# Editing a nanobody against a single-stranded DNA-binding protein

Our target is the single-stranded DNA-binding protein of Ligilactobacillus, or possibly one domain of it. The site we are looking at combines a helical stretch, a strand and neighboring loops. Here are the two molecules, numbered sequentially rather than by an antibody scheme.

Target: MNQFAGIGRLTKDVQIRQTSSGKSVGSFTLAINGYNDHTDFIRCQIWDKRADNLAKFTHKGSQIGVTGRINTGSYQDRDGKTVYTTDVVVGQFDLLDPKQDKPDPYNQQNVDDGGVNGPQTDDGQQIDIQDDDLPF

Starting nanobody: QVQLQESGGGLVQAGGSLRLSCAASGSSRIMLYMGWYRQAPGKQRELVAHSYSNGYTGYADSVKGRFTISRDNAKNTVYLQMNSLKPEDTAVYYCNAALLNANNEADEYWGQGTQVTVSS

The two are predicted to dock like this:
Amino acid sequence: MNQFAGIGRLTKDVQIRQTSSGKSVGSFTLAINGYNDHTDFIRCQIWDKRADNLAKFTHKGSQIGVTGRINTGSYQDRDGKTVYTTDVVVGQFDLLDPKQDKPDPYNQQNVDDGGVNGPQTDDGQQIDIQDDDLPF
Amino acid sequence: QVQLQESGGGLVQAGGSLRLSCAASGSSRIMLYMGWYRQAPGKQRELVAHSYSNGYTGYADSVKGRFTISRDNAKNTVYLQMNSLKPEDTAVYYCNAALLNANNEADEYWGQGTQVTVSS
Repeated sequence: MNQFAGIGRLTKDVQIRQTSSGKSVGSFTLAINGYNDHTDFIRCQIWDKRADNLAKFTHKGSQIGVTGRINTGSYQDRDGKTVYTTDVVVGQFDLLDPKQDKPDPYNQQNVDDGGVNGPQTDDGQQIDIQDDDLPF
Repeated sequence: QVQLQESGGGLVQAGGSLRLSCAASGSSRIMLYMGWYRQAPGKQRELVAHSYSNGYTGYADSVKGRFTISRDNAKNTVYLQMNSLKPEDTAVYYCNAALLNANNEADEYWGQGTQVTVSS
């Protein structure tokens, strides 16, 4: 069995490159918070249409769930030293950020005169207590 | 079938303002991505501004501080408030919206475009 599963945030936007055969490959690092304020930084690869889609639907700081397999490799550097690599090859991802409206100073959907964003019982128009992108 | 309905384009003098709207109909799902692109004659289509359903927004450098994107997830509608318009903002503006299914496959939709013309 070779299986990775994790939830974390992108440390930067997904970096898309094309191979010589025209396939998309995306590279990103997933920051996974652990016990005692420890953070693990997991290098990930994603291929083809999934790479393009992940890059479109995410940004730096996006919270995602990832499943895939661990891929190891090695190469010789310029000095002949063997460098070992460990990456997650992503098979599936889930977008985990909660949905929120961005306030519109020119839209009257809340109130006229830019009035008060009152407490809400639903997702949608929440007051300031929801403005920190509650990833929980 | 999802359809995008754009409105708000037109002719305006330099320094003026316009507000674009784009509503996605034909789906009960909130669009995960909604954005505005523009294309001037002889140029490639470029991103102007985009909005994610989580409230994150991004802007092209050429419009930062002048344009504001916002969205109403309940109406599946994105807005672009364009202030301090310049002749170089003249283009056809296209709404783009997208969903992602459980297999990480994207469904992407484009509007027909609305002309924005900024006169000197």

Every structure and binding effect you will hear about is computed by a model, not measured.

On the target, the helix presents R50, N53, K56 and F57, the strand offers F93 and L95, and the loops contribute H59 and a polar run from D97 onward. At the start, all three of the nanobody's CDR loops touch F57. CDR3 also reaches the strand, while CDR2 and the framework meet the target's loops. We compare each variant with the working design, the best one so far.

## A98Y

We begin in CDR3 with A98Y, which underperforms badly in silico. The original alanine packs against target F57, and with tyrosine there the model cannot place the binder reliably. A plausible reading is that this spot has room for a methyl group but not a ring. We keep alanine.

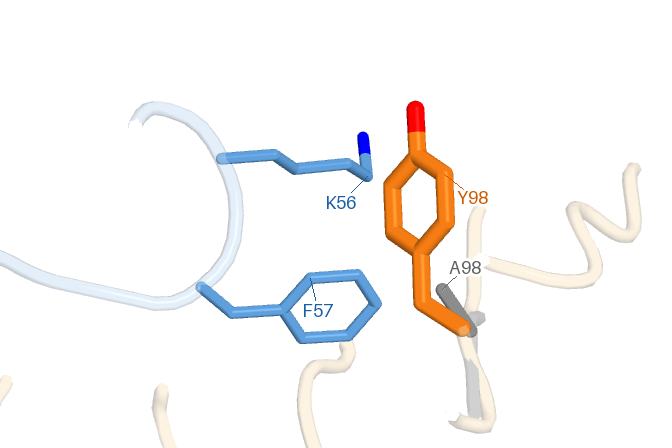
A98Y laid onto the earlier pose beside target K56 and F57, with the old side chain gray, the new one orange and target residues blue. Only one of the repeated predictions is pictured each time, with dashes for its possible hydrogen bonds; the description keeps to bonds found in a majority of the models.

## N54L

N54L, in CDR2, ranks far worse. The asparagine hydrogen-bonds to target H59 and D97, and rests against the latter. Leucine is similar in size but cannot make those bonds, and no trustworthy pose emerges. A greasy side chain probably suits these polar surroundings poorly, so the working design stands.

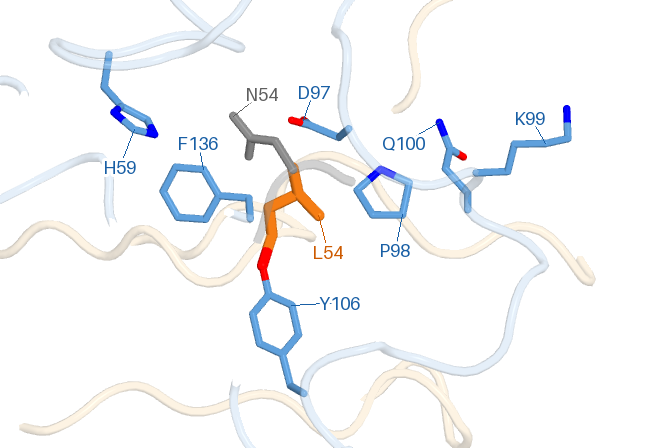
N54L with target H59 and the stretch from D97 to Q100.

## L100I

With L100I in CDR3, the ranking is essentially unchanged. Leucine lies against target N53, F57, F93 and L95. Isoleucine, in a shifted pose, holds on to just the phenylalanines, which suggests that covering those rings is the main job here. With nothing gained, leucine stays.

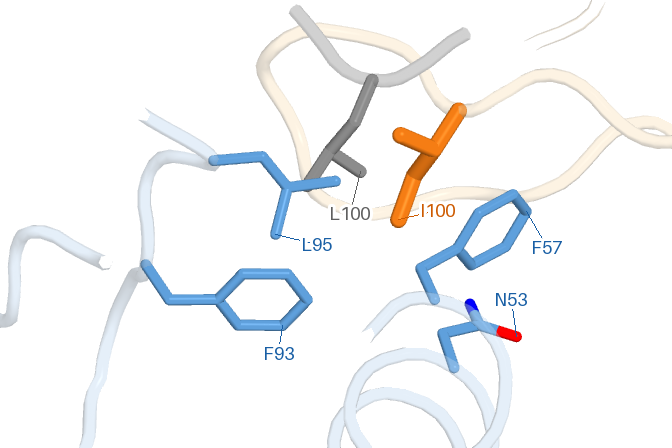
L100I among target N53, F57, F93 and L95.

## S53E and L100M

Together, S53E and L100M underperform in silico, and the binder adopts a different pose. In CDR2, S53 had a backbone-to-backbone hydrogen bond with target Q100, whereas the glutamate only grazes V89. The methionine leaves the phenylalanine patch for target V25 and Q45, with a backbone hydrogen bond to R43. We cannot tell which edit drives the move, and we take neither.

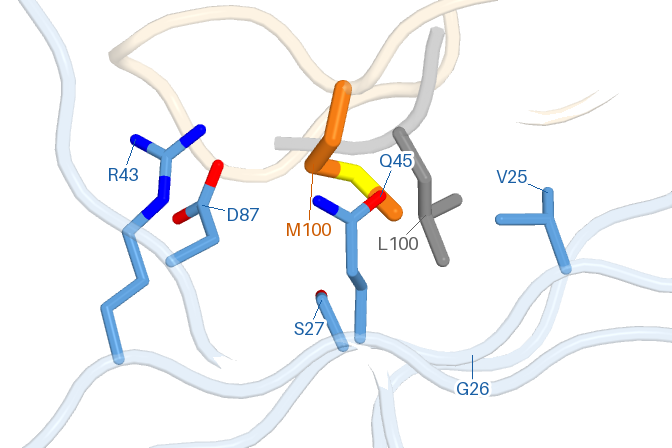
L100M near target V25, R43 and Q45, with the old binder laid onto the new pose.

## L32Y and G55E

The pairing of L32Y in CDR1 with G55E in CDR2 ranks much worse. Before the edits, L32 sits against target F57 and G55 brushes Q100 and K102. Afterward, the model has no dependable placement. Both edits add bulk and glutamate adds charge, so crowding is conceivable at either position. Both are dropped.

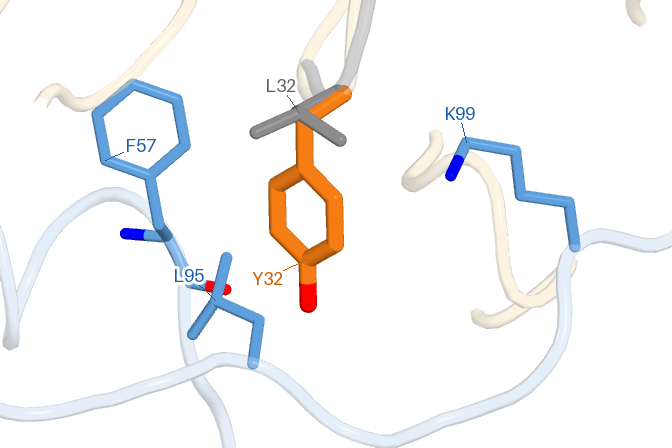
L32Y laid onto the earlier pose, near target F57, L95 and K99.

## Y52L

Y52L, in CDR2, outperforms the working design in silico. The tyrosine hydrogen-bonds to the backbone of target K56 and packs against F57, T58 and H59. Leucine retains only the packing with F57 and T58, but the pose shifts. Binder T68 now meets target P105, and binder R71 pairs backbones with target K102. Perhaps the smaller hydrophobic side chain lets the whole nanobody settle more comfortably. We carry Y52L forward.

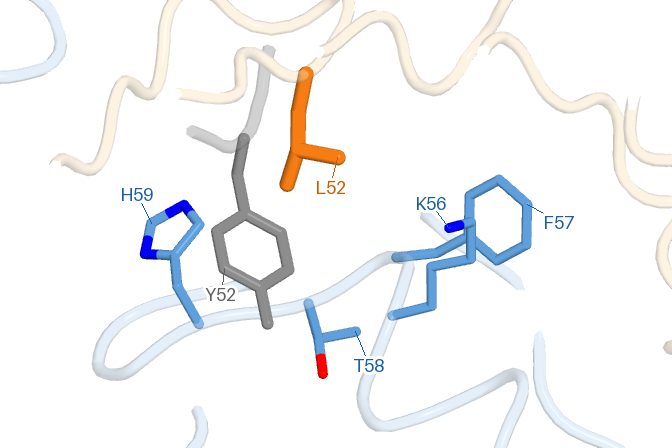
Y52L beside target K56, F57, T58 and H59.

## L52P and L99H

Combine L52P with L99H, and the design ranks worse. Proline only skims target F57 and H59, where leucine packed against F57 and T58, and the backbone bond from binder R71 to target K102 disappears. CDR3 position 99 hardly reaches F57 with either side chain. Proline's short reach and constrained backbone make it the likelier culprit, though this variant cannot establish that. Both leucines remain.

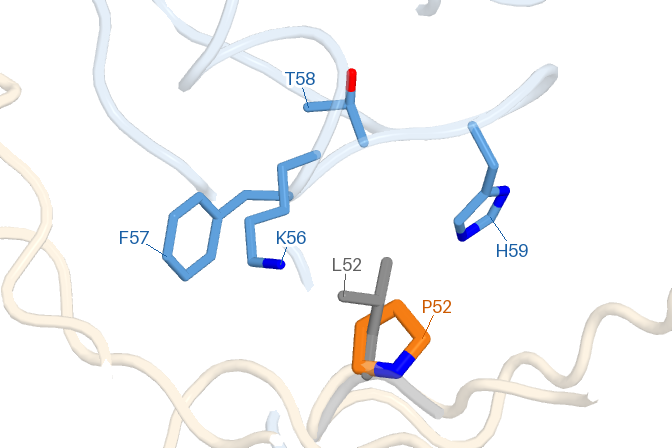
L52P with target K56, F57, T58 and H59.

## N54F and T57Y

Two aromatic edits in CDR2, N54F and T57Y, underperform by a wide margin in silico. Phenylalanine rests on target D97 and K99 but forfeits the asparagine's hydrogen bonds. Tyrosine makes only glancing contact with target K102, which threonine packed against.

As the pose shifts, binder R19 loses its salt bridge to target D104, binder L52 leaves target T58, and binder S70 slides from D104 to P105. The result echoes N54L, although T57Y may share the blame. We keep neither.

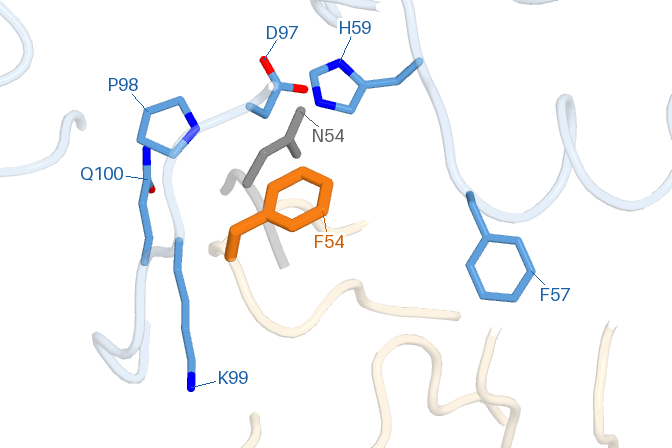
N54F near target H59, D97, K99 and Q100.

## N104G

Back in CDR3, N104G ranks far worse. The asparagine packs against target R50 and F93 and hydrogen-bonds to the backbone of F93, while its own backbone bonds to N53. Glycine preserves only that last link. Binder L100 also loses its packing with target N53, and binder E108 with target K56. The side chain seems to help fasten CDR3 between helix and strand, and we retain it.

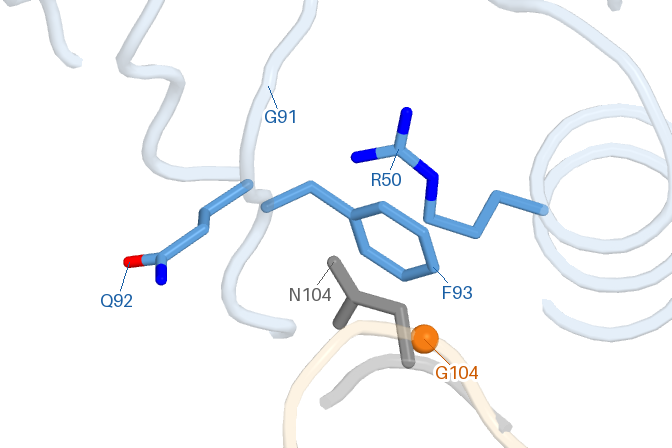
N104G next to target R50, G91, Q92 and F93.

## I30G and N104G

When I30G accompanies N104G, the variant underperforms the working design in silico. Position 104 again keeps only its backbone bond to target N53, and CDR1 position 30 no longer packs against target K99. The pose shifts, costing the framework and CDR2 their contacts with target K102, D104 and P105. Curiously, the drop is smaller than for N104G alone, which the contacts do not explain. The working design is unchanged.

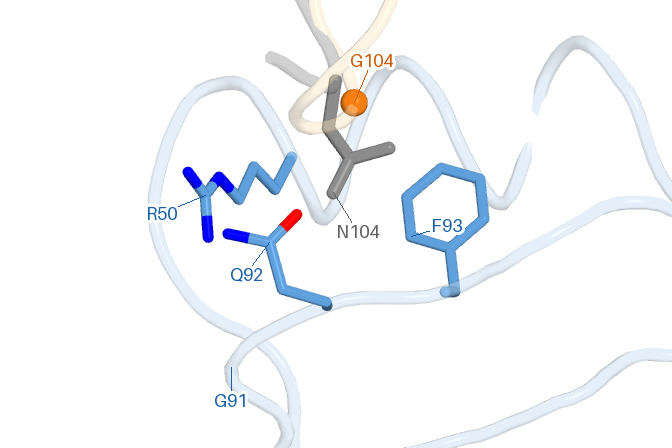
N104G in this double variant, with target R50, G91, Q92 and F93.

## N104D

The subtler edit N104D ranks worse too. Aspartate reproduces the asparagine's contacts and adds packing against target Q92, although binder L100 loses touch with target N53. You might expect an acid to benefit from target R50, but no salt bridge appears. The contacts offer little explanation; possibly a charge is costly so close to F93. Asparagine stays.

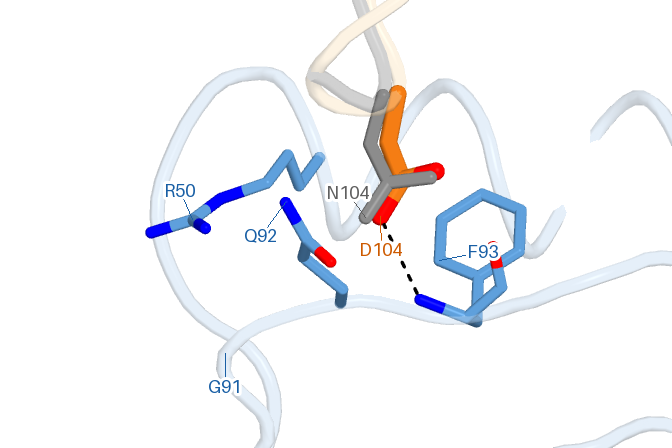
N104D beside target R50, G91, Q92 and F93.

## L32Q and N54S

In silico, L32Q with N54S outperforms the working design. Glutamine packs against target F57, as leucine did. Serine gives up the hydrogen bonds to target H59 and D97 and lies lightly along D97 to Q100. In the shifted pose, framework Y37 gains a hydrogen bond to target K56, while binder R19, L52 and T57 release target D104, T58 and K102, respectively.

So the asparagine's bonds are dispensable here, and the earlier trouble at position 54 may have more to do with hydrophobic bulk. We cannot divide the credit between these edits, and both join the working design.

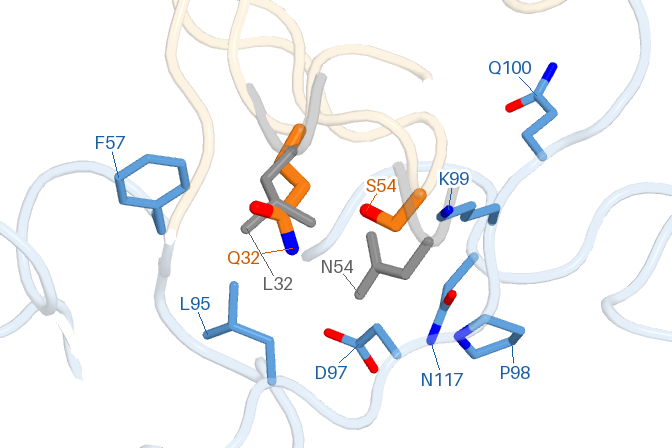
N54S and L32Q with target F57, L95 and D97 through Q100.

## D107Y

D107Y leaves the ranking about where it was. Neither side chain at this CDR3 position touches the target consistently, which probably explains why such a big chemical change matters so little. The pose shifts and binder N103 picks up a backbone hydrogen bond to target R50, without evident benefit. We stay with aspartate.

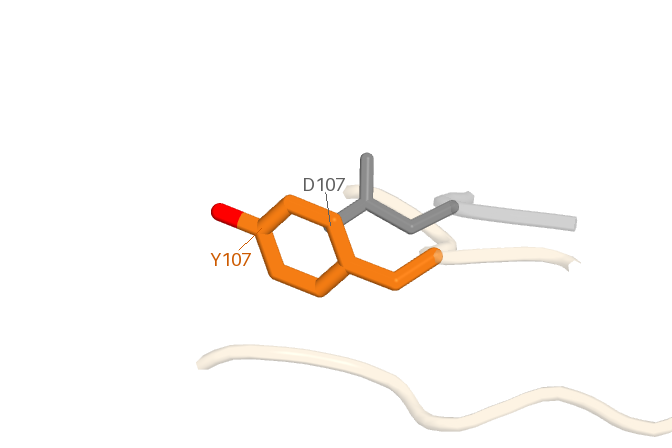
D107Y, with no target residue close enough to be drawn.

## S54L

S54L underperforms in silico. Leucine packs against target D97, P98 and K99, which serine merely brushed. But the pose shifts, and binder S53 and N73 both lose their hydrogen bonds to the backbone of target Q100. The extra packing apparently comes at the expense of the neighbors' alignment. Leucine has now lost to both asparagine and serine here, and we keep serine.

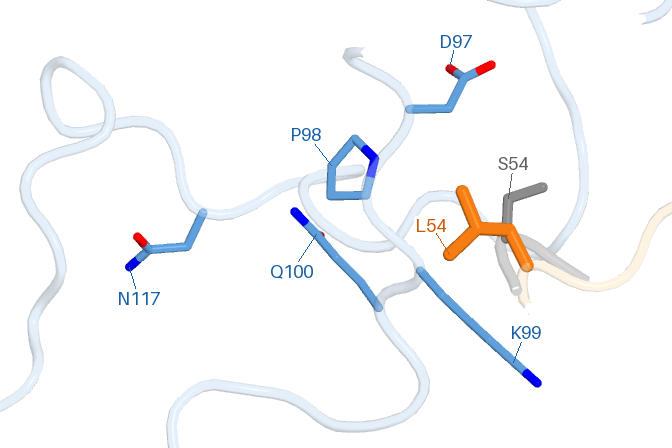
S54L along target D97, P98, K99 and Q100.

## Y59T and A106N

Y59T with A106N ranks about level with the working design. CDR2 position 59 has no lasting target contact before or after. In CDR3, asparagine packs against target F57 just as alanine did. The pose shifts and binder Y37 loses its bond to target K56, so that bond may not be essential. Neither edit is adopted.

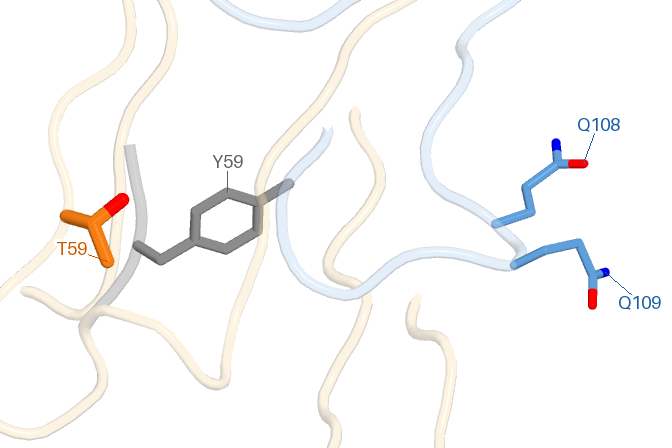
Y59T with target Q108 and Q109.

## Y33G and L52S

A steep fall in ranking follows Y33G with L52S. In CDR1, Y33 packed against target K56 and F57, whereas glycine scarcely reaches F57. Serine at 52 loses leucine's contact with that ring. In the shifted pose, binder A106 also leaves F57, and binder Y37 and N96 lose their hydrogen bonds to K56.

Contacts form with target Q100, K102 and D104, including the old salt bridge from binder R19, but they do not compensate. Uncovering the helix is the likely problem, though we cannot separate the two edits. Both are discarded.

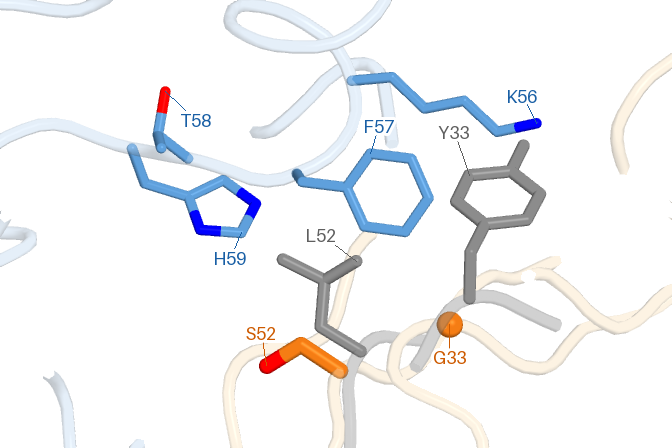
L52S and Y33G beside target K56, F57, T58 and H59.

## S53R

S53R makes no appreciable difference in silico. The pose shifts and arginine adds packing against target K99, while the backbone-to-backbone bond with target Q100 survives. Since that bond uses no side-chain atoms, it makes sense that a much longer residue can preserve it. We keep serine.

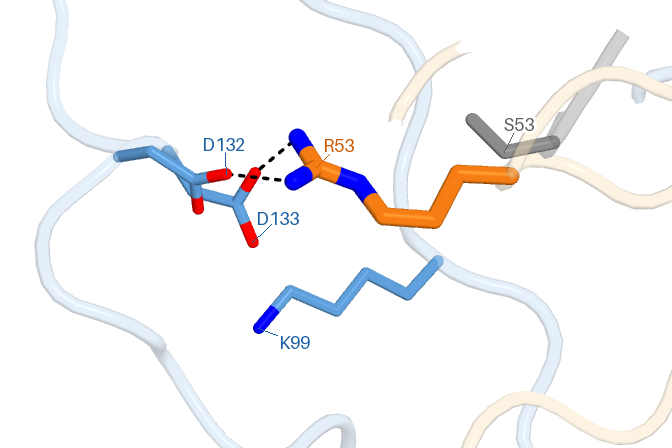
S53R with target K99, D132 and D133.

## The final design and what the target wants

The best design overall carries L32Q, Y52L and N54S. It ranks far better than the start, and its predicted interface is confident.

Final nanobody: QVQLQESGGGLVQAGGSLRLSCAASGSSRIMQYMGWYRQAPGKQRELVAHSLSSGYTGYADSVKGRFTISRDNAKNTVYLQMNSLKPEDTAVYYCNAALLNANNEADEYWGQGTQVTVSS

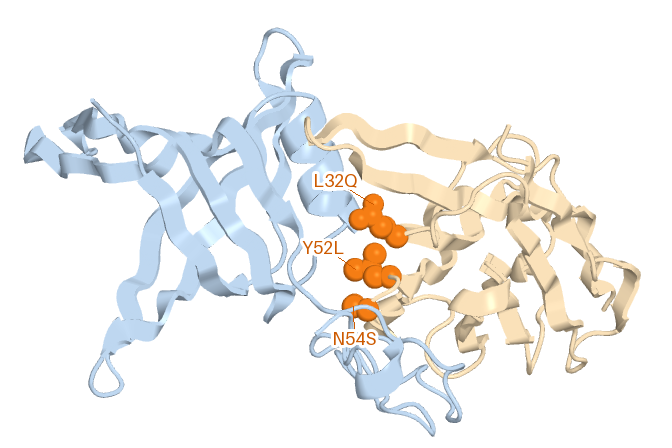
The final complex, with the target pale blue, the binder pale orange and the side chains that differ from the start as orange spheres.

So what do the predictions favor? First, a close-fitting surround for target F57, supplied by binder Q32, Y33, L52, A98, L100 and A106. Leucine is preferred to tyrosine at 52, and alanine to tyrosine at 98. Position 100 accepts leucine or isoleucine, each covering target F57 and F93. Next door, target K56 takes packing from binder Y33, hydrogen bonds from Y37 and N96, and a salt bridge from E108.

Second, they favor a neutral asparagine at binder position 104, lying against target R50 and F93 and linking helix to strand. Third, they favor a small polar residue at 54, with binder positions 53 and 73 bonding to the backbone of target Q100. The side chain at 53 can be serine or arginine, and the salt bridge to target D104 appears expendable.

The things to avoid, by these predictions, are large hydrophobic residues at binder position 54, a ring at 98, glycine or aspartate at 104, and stripping back 33 and 52 together. Added contacts alone are a poor guide, since the modelled gains here come with smaller side chains in CDR2 and a well-covered target helix.